The target is tRNA 2-thiouridine synthesizing protein C from Desulfarculaceae.

Target sequence: MEGIERVCILVNEPQDSWEGLRSTLGLLVENLWGACFFIDTTIELPAEKSEEEFQENLEMLDDLEGECYTNVKANADRFEFLEYLSLEEMVEKIKTYQIIVPF

Starting minibinder sequence: MSKKEKILKAKEEFRLFFRDQLLKVLDIAEKNQDKSYLNEALDYIFNNILSEAKKIFKLDEEEYKEFREFLEDKMDLLKKIIKVIEKQ

However plausible, the structures and binding effects described here are computed predictions, not measurements.

Q: Is the interaction likely to be reinforced by L23Y/L78M/V84I/I85M? Binder L23, in helix 1, touches target Q98. In helix 3, L78 meets target P102, V84 meets target L87, E88 and V91, and I85 meets target V91 and K95.

A: Yes, it is predicted to be reinforced, and this variant becomes the running best. Y23 adds target I99 and M78 adds target I100, while I84 and M85 keep the same partners. Longer side chains may fill the interface better, though no single substitution can be credited.

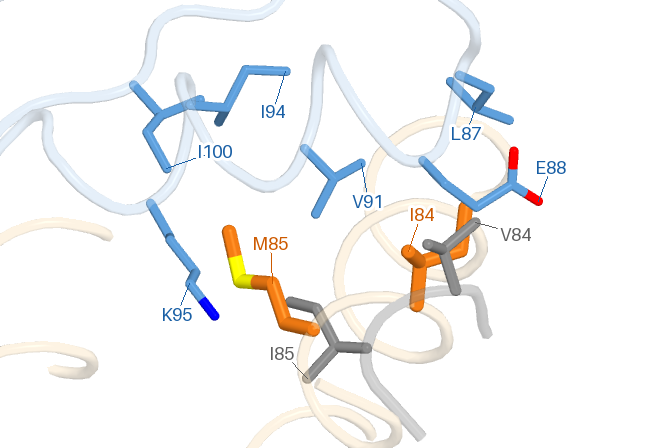
V84I/I85M is shown with old side chains in gray, new ones in orange and target residues, including L87, V91 and K95, in blue. These views use one predicted model apiece and draw its polar contacts as dashes; some don't hold up in repeat predictions, and the text doesn't count them.

Q: Binder R19, in helix 1, rests against target I99 and V101. Should R19A be considered a predicted gain-of-binding variant?

A: Yes, it gains binding in the model and is carried forward. A19 only grazes target I99, I100 and V101. Removing a bulky, charged group may suit this hydrophobic strand.

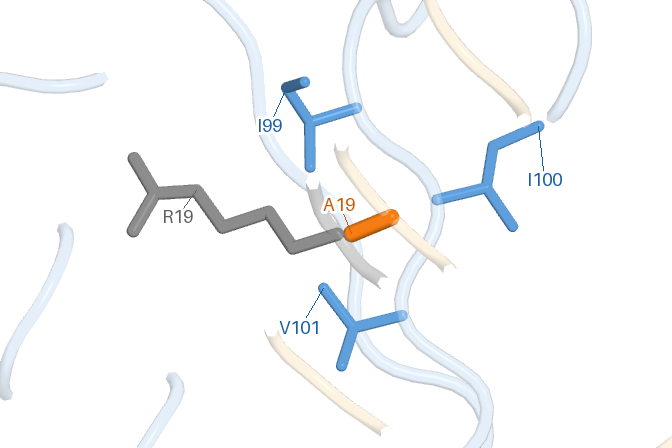
R19A is shown beside target I99, I100 and V101.

Q: Assess whether Q88V damages predicted binding. The binder's last residue, Q88, touches target E92 and hydrogen-bonds to target K95 and the backbone of target E88.

A: It does; predicted binding suffers, and Q88 stays. Valine keeps only the contact with target E92, and the missing hydrogen bonds probably explain the loss.

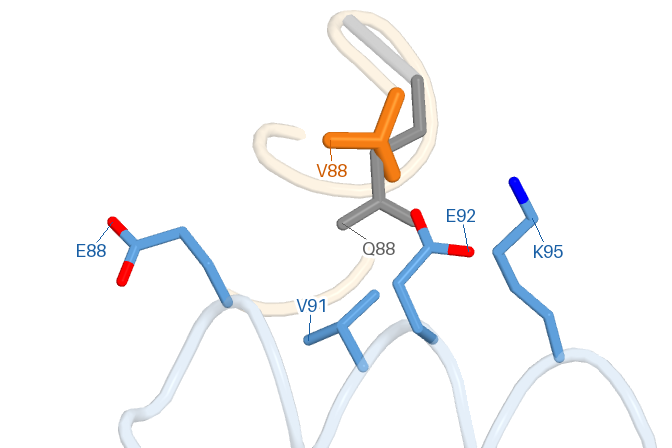
Q88V is shown beside target E88, E92 and K95.

Q: Hypothetically, would L22F/K24I make modelled binding worse or better? In helix 1, L22 touches target I100, while K24 has no stable target contact.

A: Better, by prediction, and this becomes the running best. F22 still meets target I100, and I24 finds no lasting partner. Binder F70 gains target F103, while binder M85 loses target V91. These contacts do not clearly explain the improvement.

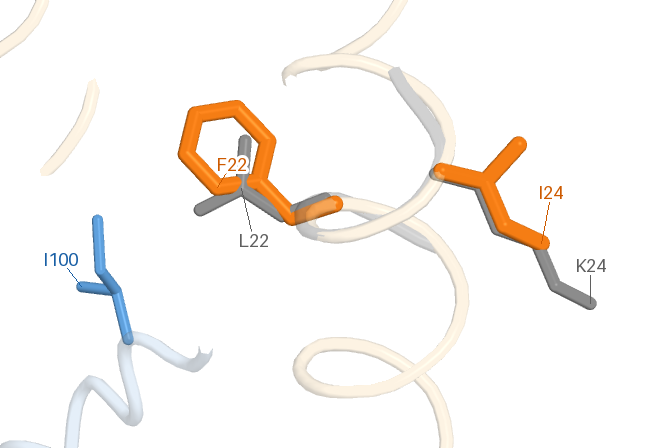
L22F/K24I is shown with target I100.

Q: Is the interaction likely to be reinforced by F14I/R15Y/L26F/L77F? In helix 1, F14 touches target P102, R15 touches target V101 and F103, and L26 grazes target I100. In helix 3, L77 meets target L10, N12 and I39.

A: No, it is predicted to be severely undermined, so the running best stands. I14 loses target P102, Y15 and F77 keep the same partners, and F26 settles against target I100. Lost packing or crowding by the new rings could be responsible.

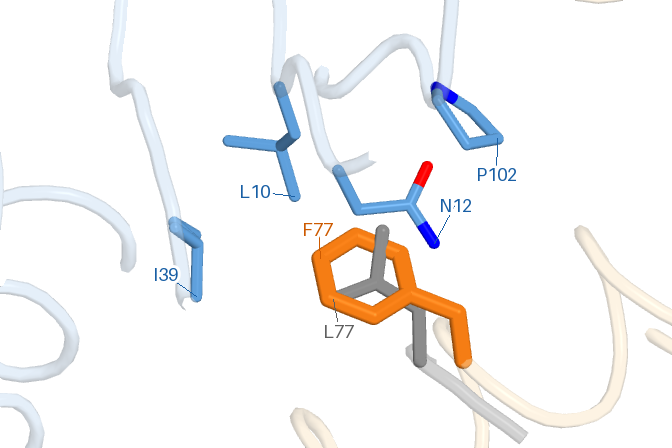
L77F is shown among target L10, N12, I39 and P102.

Q: Binder D20, in helix 1, touches target M1. Should D20E be considered a predicted gain-of-binding variant?

A: No, the predicted effect is neutral, and D20 stays. E20 makes no lasting target contact, suggesting that this interaction contributes little.

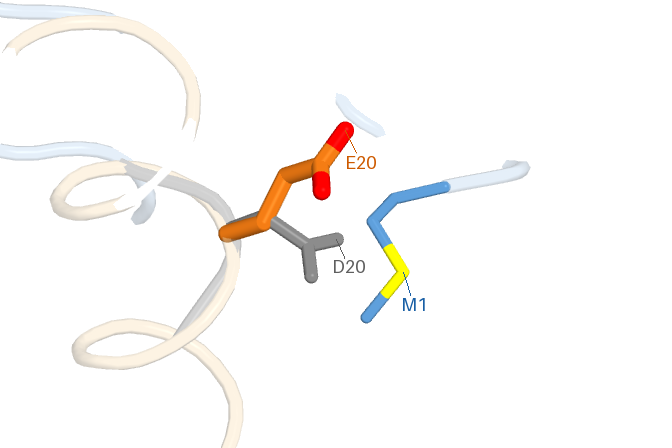
D20E is shown with target M1.

Q: Assess whether R15W/F18Y damages predicted binding. In helix 1, R15 lies against target V101 and F103, and F18 against target P102.

A: It does; computed binding suffers, and the pair is dropped. Both keep their partners and add hydrogen bonds to the target backbone, W15 at P102 and Y18 at I100, but binder F22 loses target I100. The new bonds may not repay the disturbed packing.

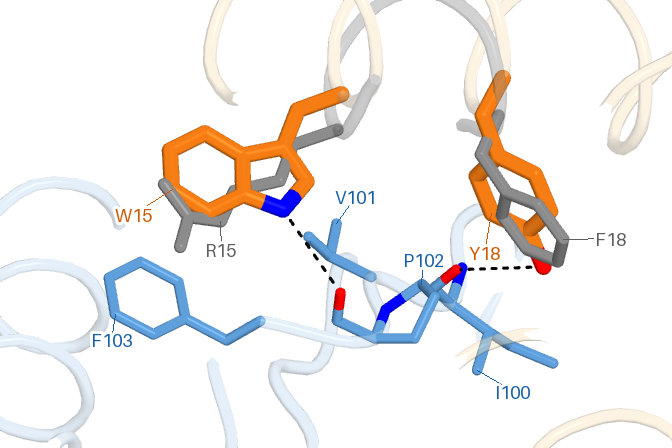
R15W/F18Y is shown along target I100, V101, P102 and F103.

Q: Binder D73, in helix 3, hydrogen-bonds to target N12 and sits near the similarly charged target E13. Hypothetically, would D73N make modelled binding worse or better?

A: Neither better nor worse in the model, so D73 stays. N73 hydrogen-bonds to both target residues and rests against E13. The repulsion it removes may have been mild.

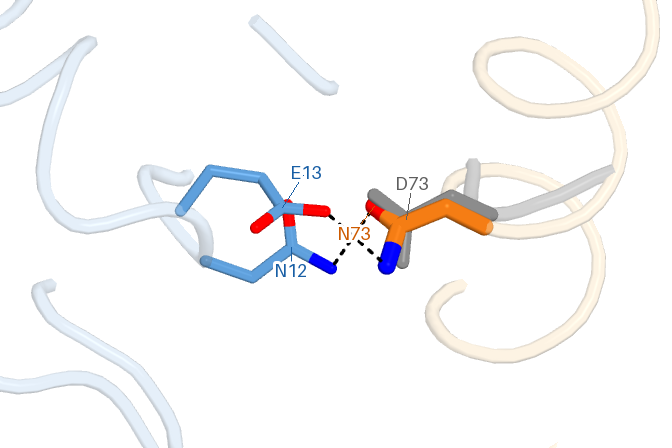
D73N is shown beside target N12 and E13.

Q: Is the interaction likely to be reinforced by D73S, which replaces the same aspartate next to target N12 and E13?

A: No, it is expected to be left as is, and serine is not adopted. S73 hydrogen-bonds to both residues, also reaching target N12 through its own backbone. Extra polar contacts here seem to add little, perhaps because water competes for them.

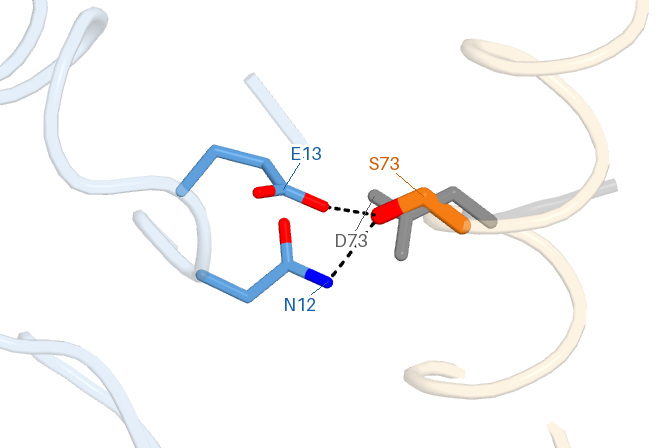
D73S is shown beside target N12 and E13.

Q: Should K74I/Q88N be considered a predicted gain-of-binding variant? K74, in helix 3, lies against target P102 and F103 and hydrogen-bonds to target N12 and the F103 backbone. Binder Q88 hydrogen-bonds to target E88, E92 and K95.

A: No, it loses much predicted binding and is discarded. I74 keeps only target P102, N88 merely brushes target E92 and K95, and binder D73 loses its bond to target N12. Stripping hydrogen bonds from two sites probably explains the large drop.

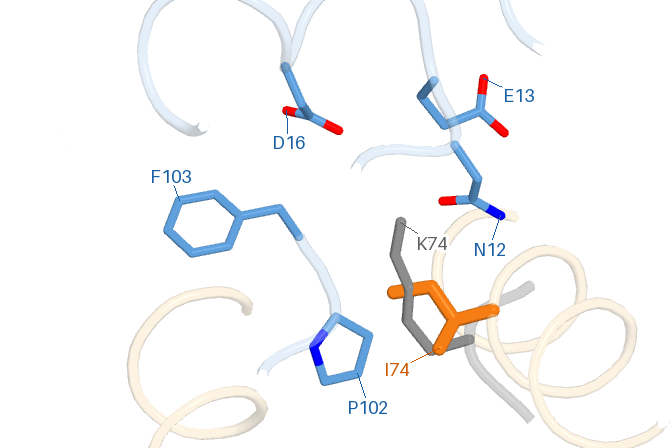
K74I is shown among target N12, D16, P102 and F103.

Q: Assess whether Y23S damages predicted binding. Y23, in helix 1, currently touches target I4, Q98 and I99.

A: It doesn't; predicted binding is stable, though the running best keeps Y23. S23 only skims target Q98 and I99, binder L26 replaces F22 against target I100, and binder M85 regains target V91. The ring appears dispensable, perhaps because other contacts compensate.

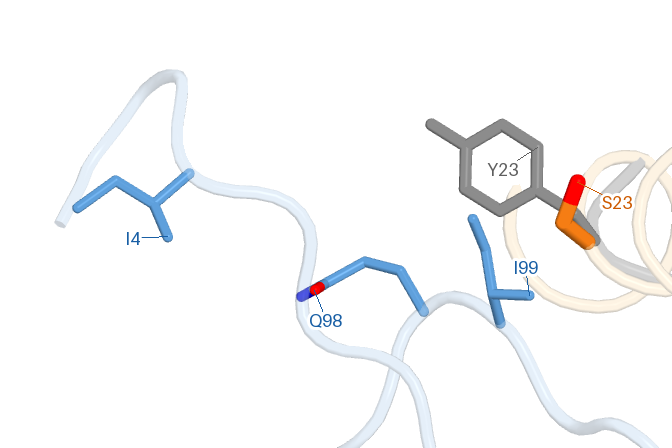
Y23S is shown beside target I4, Q98 and I99.

Q: Hypothetically, would R15Y/M78Y make modelled binding worse or better? R15, in helix 1, touches target V101 and F103, while M78, in helix 3, touches target I100 and P102.

A: Far worse, by prediction, and neither substitution is kept. The binder cannot be placed reliably on the target, so its contacts offer no explanation. Two rigid rings might crowd this stretch of the target.

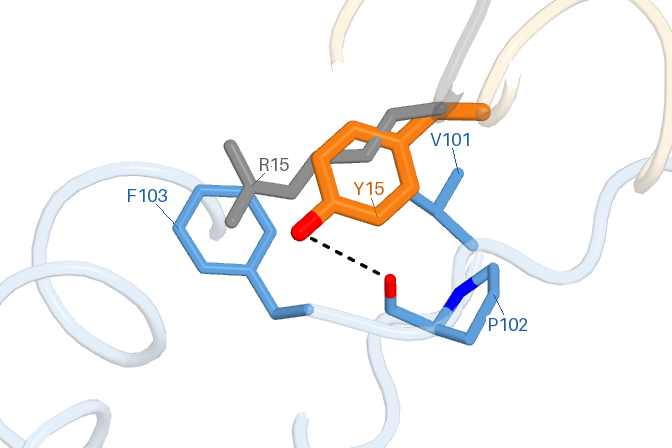
R15Y is shown with target V101, P102 and F103.

Q: Is the interaction likely to be reinforced by A19R/L77I/M78L/M85I? A19, in helix 1, grazes target M1 and I99 through V101. In helix 3, L77 meets target L10, N12 and I39, M78 meets target I100 and P102, and M85 meets target K95.

A: No, it is predicted to be greatly undermined, and the running best stands. R19 lies against target I99 and I85 adds target V91, but I77 loses target L10 and L78 loses target I100. Restoring arginine reverses an earlier gain, and thinner hydrophobic packing probably adds to the cost.

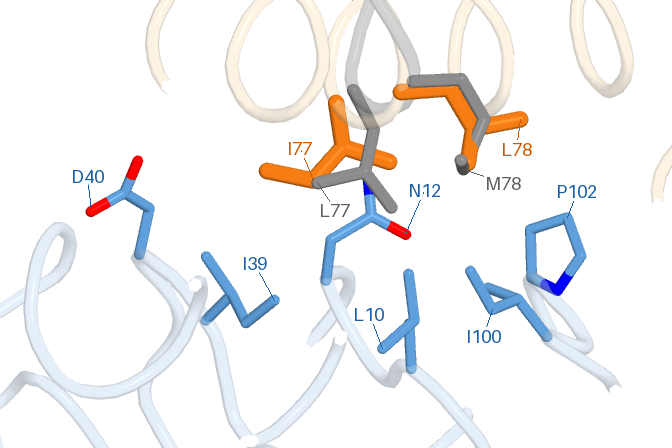
L77I/M78L is shown among target L10, I39, I100 and P102.

Q: Should F18I/A19G/D73G/I84A be considered a predicted gain-of-binding variant? In helix 1, F18 touches target P102 and A19 grazes the same strand. In helix 3, D73 bonds to target N12, and I84 meets target L87, E88 and V91.

A: No, it loses binding in the model and is set aside. I18 retains target P102, G19 skims the strand, and G73 bonds to target N12 through its backbone. A84 reaches only target L87, and binder F14 loses target P102. Smaller side chains may leave gaps, and glycines may loosen the helices.

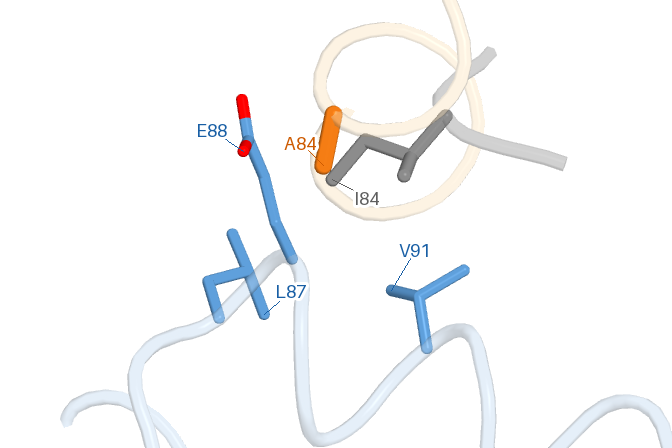
I84A is shown beside target L87, E88 and V91.

Q: Assess whether I49S damages predicted binding. I49, in helix 2, has no stable target contact.

A: It doesn't; predicted binding improves, and this becomes the running best. S49 has no lasting target contact either, but binder F18 gains target I100, and binder K35 no longer sits near the positive charge of target K95. The effect is presumably indirect, perhaps a small shift of the helices.

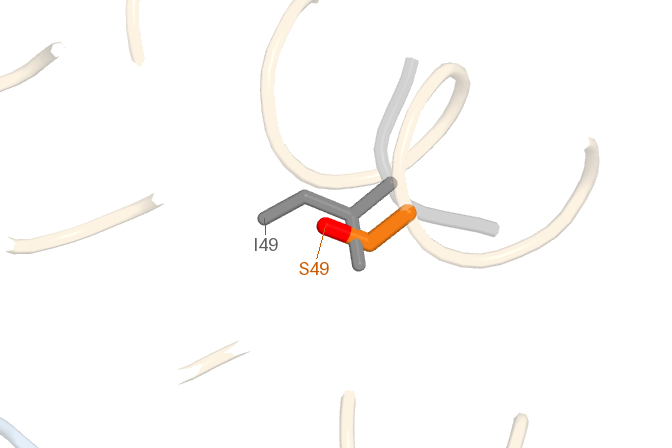
I49S is shown with no target residue close enough to draw.

Q: Hypothetically, would F18W/K74W/L77M/I84L make modelled binding worse or better? F18, in helix 1, touches target I100 and P102. In helix 3, K74 bonds to target N12 and F103, L77 meets target L10, N12 and I39, and I84 meets target L87, E88 and V91.

A: Far worse, by prediction, so the variant is dropped. W74 lies against target L10, I100 and P102 without lysine's hydrogen bonds. W18 bonds to the backbone of target I100, while M77 and L84 keep the same partners. Lost polar anchoring and the bulk of two tryptophans are plausible causes.

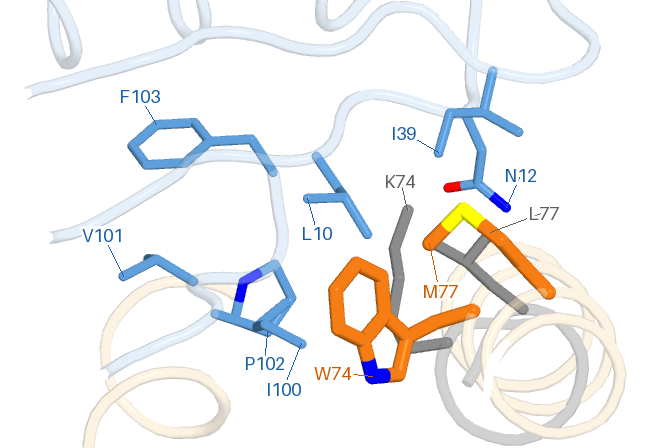
K74W/L77M is shown among target L10, N12, I39, I100, P102 and F103.

The overall best design carries R19A/L22F/L23Y/K24I/I49S/L78M/V84I/I85M and is predicted to bind far better than the starting design.

Final sequence: MSKKEKILKAKEEFRLFFADQFYIVLDIAEKNQDKSYLNEALDYIFNNSLSEAKKIFKLDEEEYKEFREFLEDKMDLMKKIIKIMEKQ

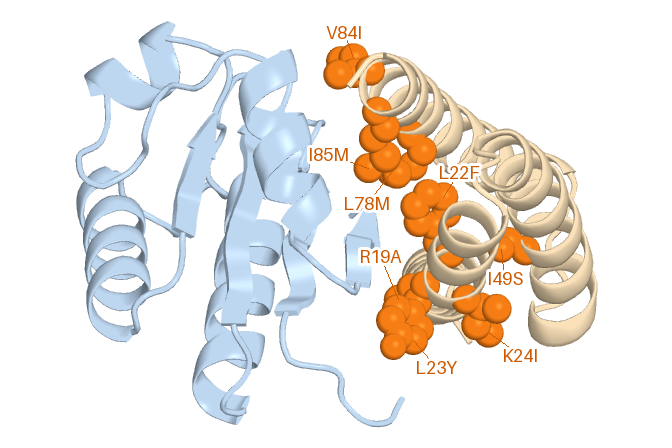
The final complex is shown with the target in pale blue, the binder in pale orange and side chains that differ from the start as orange spheres.

The predictions favor hydrophobic cover for the target strand from I99 to P102, supplied by binder F14, F18, F22 and M78, with a small alanine at position 19. Along helix 3, they favor leucine at 77 against target L10 and I39, and aliphatic side chains at 81 and 84 against target V91. They also favor long hydrogen-bonding side chains at two sites: K74 for target N12 and F103, and Q88 for target E88, E92 and K95. Away from the interface, serine is preferred to isoleucine at binder position 49, while positions 20, 23 and 73 tolerate the polar replacements tried.

In the binder, the predictions argue most directly against arginine at 19 and valine at 88. They also disfavor variants with aromatic rings at 15, 77 or 78, hydrophobic replacements for K74, or glycines in the helices, although those substitutions appear only in combinations and their separate costs are unknown.